The target is 8-oxo-dGTP diphosphatase: MNDTVVQAAGCVLWRRSPVSGDLEICVVHRPKYDDWSHPKGKLKRGEDALAGALREVAEETGYAAEPGGELPTVHYAAGGRPKRVRYWAAEAVSGHFTPNSEVDRILWLSPAAARSRLTQPRDRDLVDALGRPSDRRERQV

The starting binder is a 115-residue nanobody: QLQLVESGGGLVQAGGSMRLSCAASRNISKAWTGWHRQAPGKQRELVAKIALDYAIYADSVKGRFTISRDNTKNTVYLQMNSLKVEDTAVYYCAANSGLNDKDYWGQGTQVTVSS

Co-folded model of the target and the binder:
Amino acid sequence: MNDTVVQAAGCVLWRRSPVSGDLEICVVHRPKYDDWSHPKGKLKRGEDALAGALREVAEETGYAAEPGGELPTVHYAAGGRPKRVRYWAAEAVSGHFTPNSEVDRILWLSPAAARSRLTQPRDRDLVDALGRPSDRRERQV
Amino acid sequence: QLQLVESGGGLVQAGGSMRLSCAASRNISKAWTGWHRQAPGKQRELVAKIALDYAIYADSVKGRFTISRDNTKNTVYLQMNSLKVEDTAVYYCAANSGLNDKDYWGQGTQVTVSS
């Protein structure tokens, strides 16, 4: 295990709109950075990455999520340290959002609107990866 | 509708243990389901909740209480160890069955911890 690389995990968190039935993606606003991203966070020592991703979703958004397929791993530098973030597609199945110290707002957006709202190109690419075949439960159109 | 029925409450000495059960009328494997409590003169507070593979505990019960779920019985359990007099309350099972803030509540079960 390489402890010089920051290990993190997160999800592209999705749902079917309760009104329209259309696919929606949860994007989170972080007041510290004034940015929009997918829910994610640092893994605890020895923590399984998928378990950590689902824990971070629950902590940041309030949603319990059922995992689907793994999405492409993202690598970038943060604070002068290399960072590796593993991502899964995950369906929100229960809960609701309450503002917290990490996240003060969320939005449920169509994939196109989510791409426009997400601050970083690497986060936008994850939305495109969600639309690829073999997503967990039901393939996208 | 979802119905929730608690059982297992009663009288116990301080330092003792007790297990509460909450039987649901239908599948709750994906629902946030858990326990809240209300002591006399206080507001109802979260004790613990579980969904899928993730559990959340109130700070006051961490390390003493364990929540678990048996999906084959649609039942959630709260194992309470090292009980204190301040744990005395009516314990309510609650579940959120969707992506909204609608919760379903049981009738409650009294837990009394005597010194």

The site spans the target's helical residues Leu54, Ala58 and Glu59, strand residues Arg15, Ala64 to Glu66 and Ala92 to Ser94, and loop residues Gly62, Tyr63, Gly95 and His96. The nanobody meets it with all three binding loops, CDR1 to CDR3. Numbering is sequential along each chain and follows no antibody scheme.

All structures and changes in binding are computed, not measured. Each candidate is made from and compared with the current lead, initially the starting binder.

The candidate bearing Leu99→Thr is predicted to hold the target less well than the current lead. In CDR3, Leu99 rests against target Arg15, Tyr63, Ala92, Val93 and Ser94. The threonine variant cannot be placed reliably, and its shorter, more polar side chain probably fills this patch poorly.

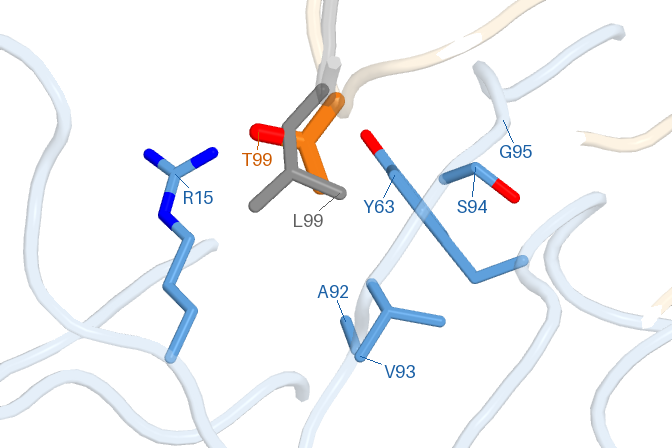
Leu99→Thr beside target Arg15, Tyr63 and Ala92 to Gly95, with the old side chain gray, the new one orange and target residues blue. Dashes in these pictures mark polar contacts in a single prediction; the description keeps to bonds found in a majority of the models.

With Gly98→Thr, predicted binding goes down. Gly98 of CDR3 forms a backbone-to-backbone hydrogen bond with target Gly95, whereas the variant has no dependable bound model. A side chain here may hinder the close approach of the two backbones.

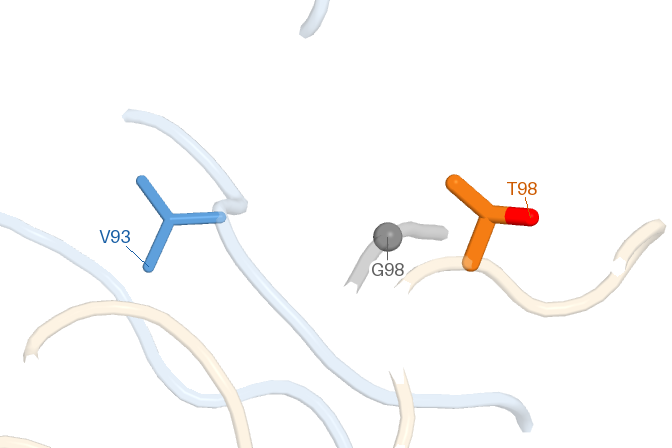
Gly98→Thr, overlaid on the lead's pose, near target Val93.

Lys30→Glu in the binder weakens modelled binding. The CDR1 lysine makes a salt bridge with target Glu66 and lies against target Val93. The glutamate's position is uncertain, but reversing the charge plausibly turns attraction into repulsion.

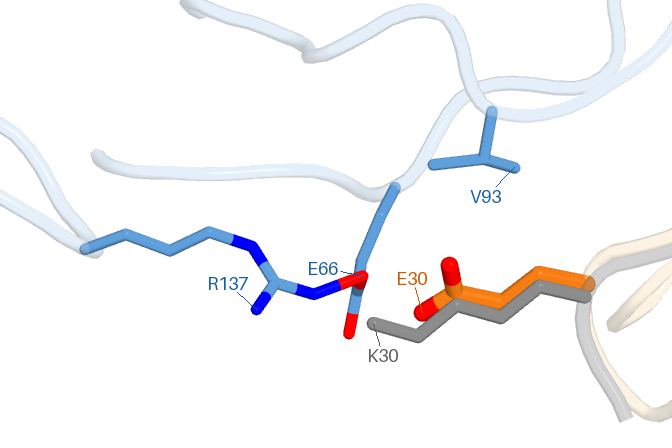
Lys30→Glu, overlaid on the lead's pose, with target Glu66, Val93 and Arg137.

The Tyr54→Ile mutation greatly boosts predicted affinity, and this candidate becomes the current lead. In CDR2, the tyrosine contacts target Ala58, while the isoleucine meets target Leu54 instead. A compact aliphatic side chain seems to suit this hydrophobic part of the helix better than a large ring.

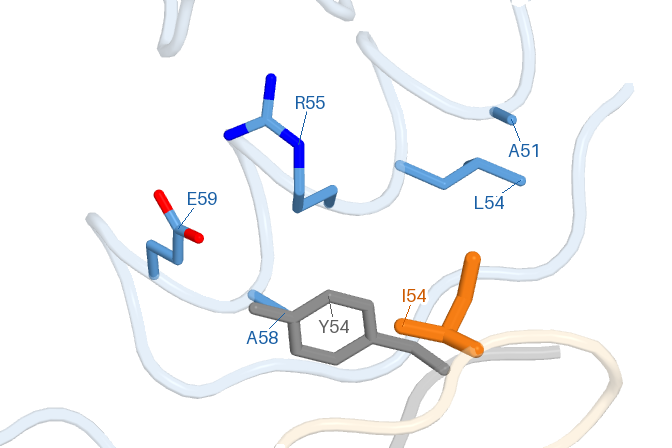
Binder Tyr54→Ile beside target Leu54, Arg55, Ala58 and Glu59.

Leu52→Phe + Asn100→Gly is expected to give a poorer binder than the current lead. In CDR2, Phe52 keeps the leucine's contacts with target Ala65 and Glu66 and adds Ala64 and Val93. In CDR3, Asn100 only grazes target Gly95 and His96, whereas Gly100 forms a backbone hydrogen bond with Gly95. Binder Asn96 also gains a hydrogen bond to target Ser94. These added contacts do not explain the decline.

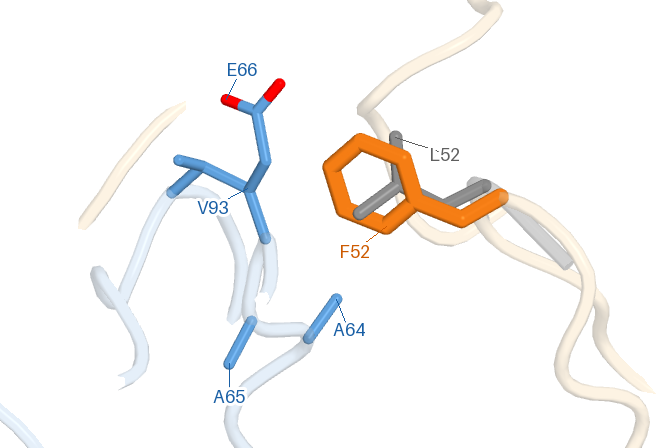
Leu52→Phe with target Ala64, Ala65, Glu66 and Val93.

The Asn96→Pro variant is computed to bind far less strongly than the current lead. Binder Asn96 makes a backbone hydrogen bond to target Ser94, and no trustworthy arrangement emerges with proline. Proline lacks a backbone amide hydrogen and restricts the chain, either of which could disturb CDR3.

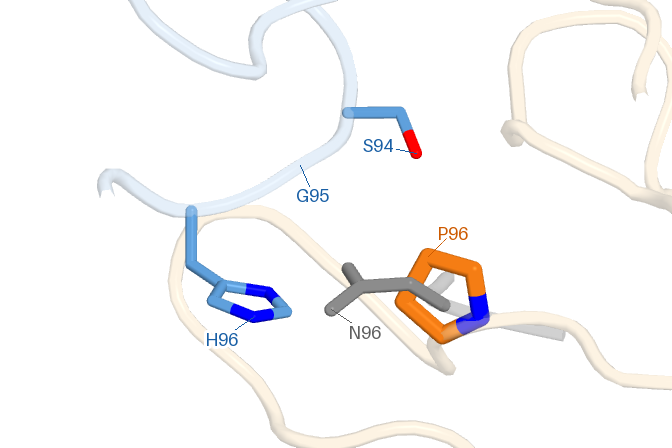
Binder Asn96→Pro beside target Ser94, Gly95 and His96.

The candidate carrying Gly98→Asn is predicted to stick far worse than the current lead. The model no longer settles on a pose, leaving the backbone bond to target Gly95 unsupported. Together with the threonine result, this suggests that the loop needs the small size or flexibility of glycine.

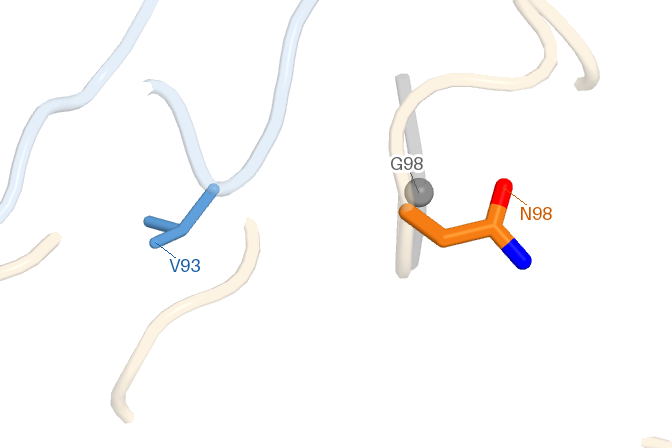
Gly98→Asn near target Val93.

With Ala51→Phe, computed binding drops sharply. Binder Ala51 in CDR2 makes only marginal contact with target Ala64, and the variant's placement is unresolved. There may be no room for a ring, even though the alanine itself touches so little.

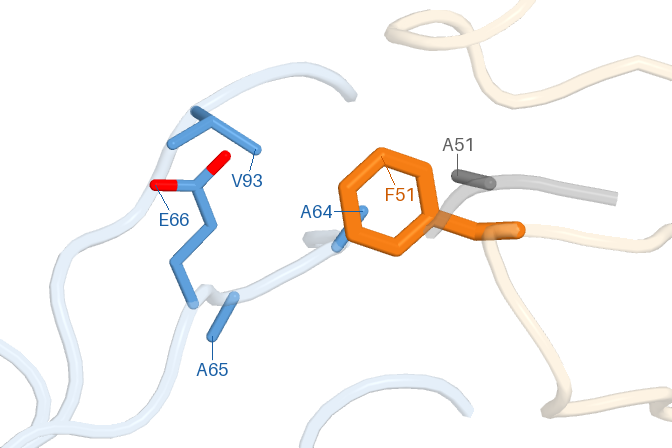
Binder Ala51→Phe with target Ala64 to Glu66 and Val93.

Gly98→Tyr + Leu99→Glu greatly weakens predicted binding. The pair alters both the glycine bonded to target Gly95 and the leucine seated against target Arg15, Tyr63 and Ala92 to Ser94, and yields no reliable complex. Bulk at the first position and charge at the second could each be harmful, but their effects cannot be separated.

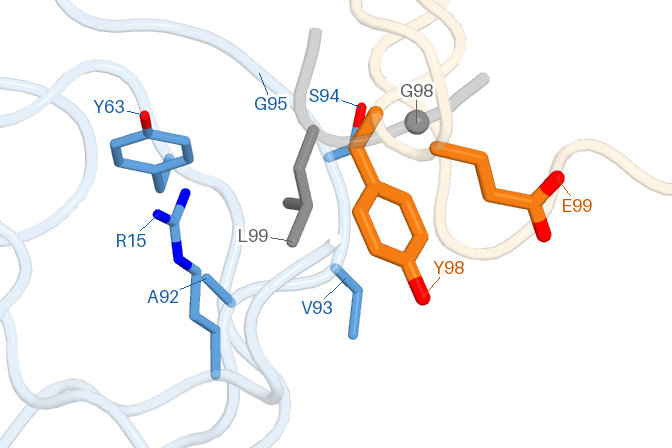
Gly98→Tyr + Leu99→Glu, overlaid on the lead's pose, with target Arg15, Tyr63 and Ala92 to Gly95.

The Ala31→Asp + Leu52→Tyr mutations severely compromise modelled affinity. In the lead, Ala31 of CDR1 brushes target Ser94, and binder Leu52 lies against target Ala65 and Glu66. The new contacts cannot be assigned with confidence, and the added charge, the larger polar ring or both may be responsible.

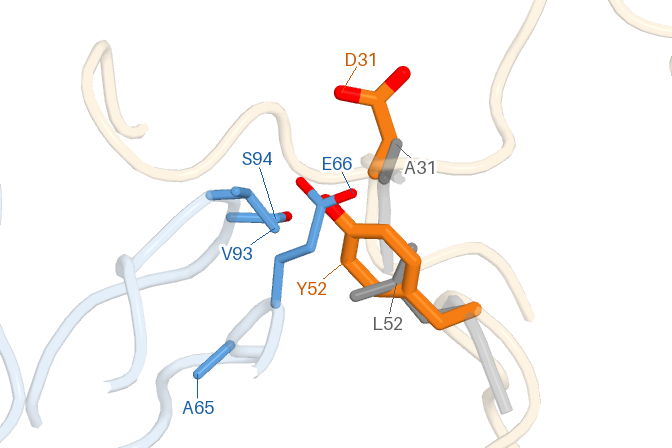
Ala31→Asp + Leu52→Tyr, overlaid on the lead's pose, with target Ala65, Glu66, Val93 and Ser94.

Ile54→Trp is expected to make a much poorer binder than the current lead. The isoleucine sits against target Leu54, while the tryptophan variant finds no well-defined fit. As with the original tyrosine, an aromatic side chain appears too bulky for this spot on the helix.

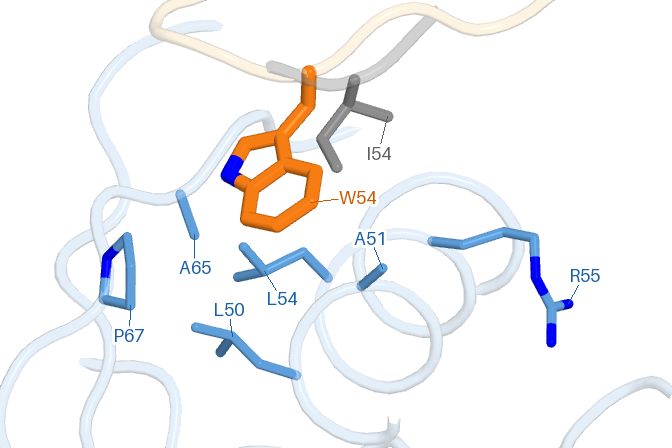
Binder Ile54→Trp among target Leu50, Ala51, Leu54, Arg55, Ala65 and Pro67.

The Ala31→Val variant is computed to bind more strongly than the current lead and replaces it. Valine, like alanine, scarcely reaches target Ser94, but binder Ile54 gains a contact with target Ala64. The benefit may therefore be indirect, perhaps through a small shift in how the loops sit.

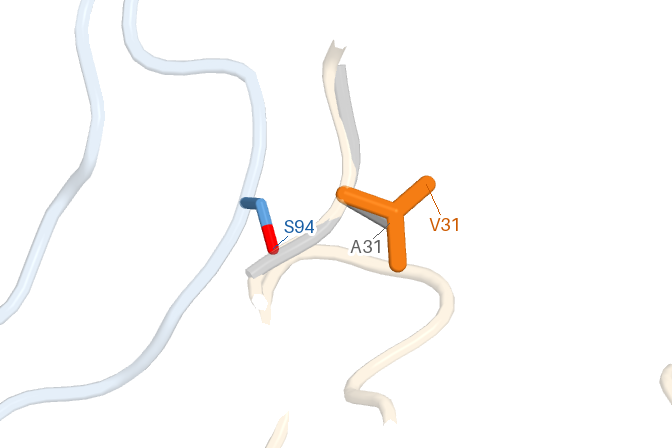
Ala31→Val beside target Ser94.

The candidate bearing Trp32→Thr is predicted to hold the target far less well than the current lead. Trp32 of CDR1 covers target Ala58, Tyr63, Ala64 and Ser94. It also hydrogen-bonds to the backbone of target Gly62 and, through its own backbone, to Ser94. The variant has no convincing pose, and threonine is probably too small to replace the ring's broad surface or reach Gly62.

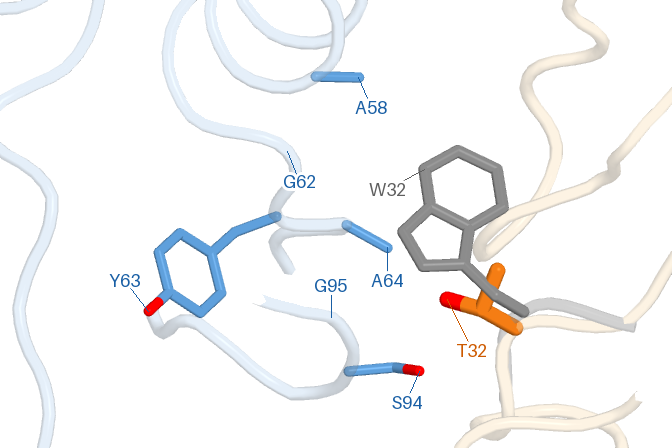
Trp32→Thr, overlaid on the lead's pose, with target Ala58, Gly62 to Ala64, Ser94 and Gly95.

With Ile54→Trp + Asp101→Phe, predicted binding falls steeply. In the lead, Ile54 contacts target Leu54 and Ala64, and Asp101 of CDR3 leans on target His96. The variant's bound geometry is uncertain. Tryptophan alone is strongly unfavorable in the earlier lead and could account for this loss, so little can be concluded about Phe101.

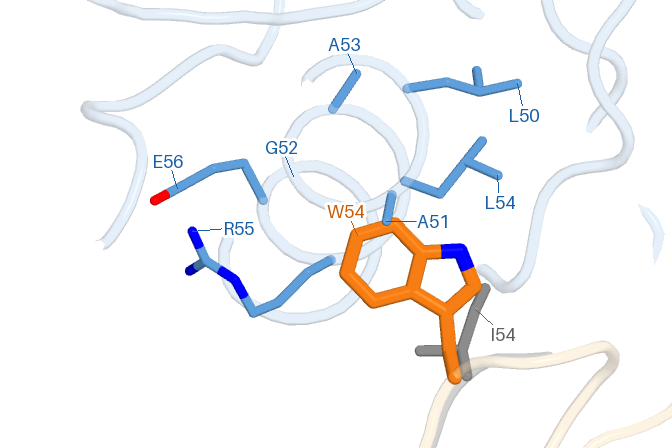
Binder Ile54→Trp, overlaid on the lead's pose, with target Leu50 to Glu56.

Ile56→Met + Asp103→Tyr strengthens modelled binding, and both mutations pass into the current lead. In CDR2, Ile56 only skims target Ala58 and Glu59, whereas methionine packs against Glu59. In CDR3, Asp103 has no steady partner, whereas tyrosine meets target His96. Both longer side chains appear to extend the interface, although neither is tested alone.

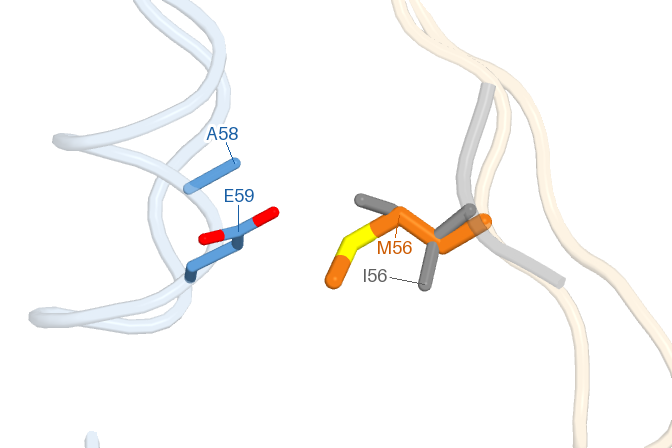
Ile56→Met beside target Ala58 and Glu59.

The Leu52→Phe mutation leaves predicted affinity about the same and is not carried forward. The ring adds target Ala64 and Val93 to the existing contacts with Ala65 and Glu66. Binder Val31 and Ile54 gain contacts with target Ser94 and Arg55, respectively, while binder Lys30 loses its contact with target Val93, so the changes may offset one another. This result points to Asn100→Gly as the liability in the earlier pair, though the lead has since changed.

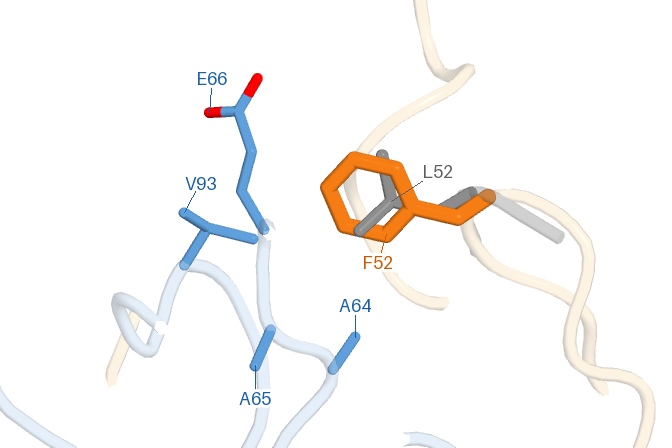
Leu52→Phe beside target Ala64 to Glu66 and Val93.

The best design overall carries Ala31→Val + Tyr54→Ile + Ile56→Met + Asp103→Tyr. It is predicted to bind far better than the starting nanobody, and its interface is modelled with confidence. Its sequence is: QLQLVESGGGLVQAGGSMRLSCAASRNISKVWTGWHRQAPGKQRELVAKIALDIAMYADSVKGRFTISRDNTKNTVYLQMNSLKVEDTAVYYCAANSGLNDKYYWGQGTQVTVSS

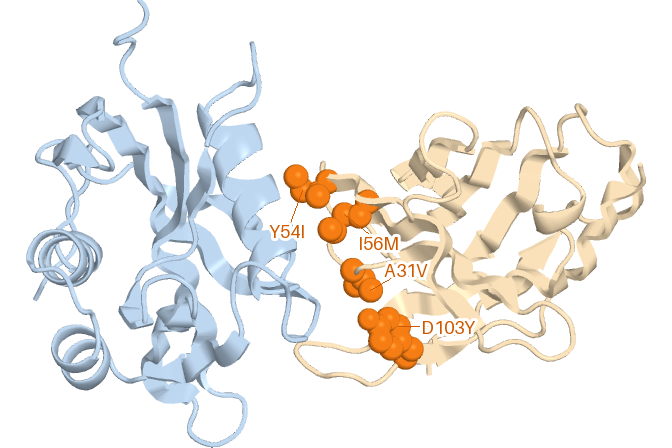
The whole final complex, with the target pale blue, the binder pale orange and the side chains that differ from the start as orange spheres.

Against this target, the predictions favor a binder built around Trp32, which spans the surface from target Ala58 to Ser94, and a hydrophobic Leu99 beside target Tyr63 and Val93. They favor a positive Lys30 opposite target Glu66, and glycine at binder position 98 for backbone pairing with target Gly95. In the best design, binder Asn96 and Asn100 add hydrogen bonds along target Ser94 to His96.

Around this core, the predictions prefer moderately sized aliphatic side chains: isoleucine at binder position 54, against target Leu54, and valine at binder position 31. Leucine suffices at binder position 52, where phenylalanine adds contacts without a predicted gain. Binder Met56 and Tyr103 are favored as a pair, reaching target Glu59 and His96.

The changes to avoid in the binder, by the same predictions, are aromatic bulk at 51 or 54, a side chain at 98, proline at 96, a negative charge at 30, and a small polar residue in place of Trp32 or Leu99.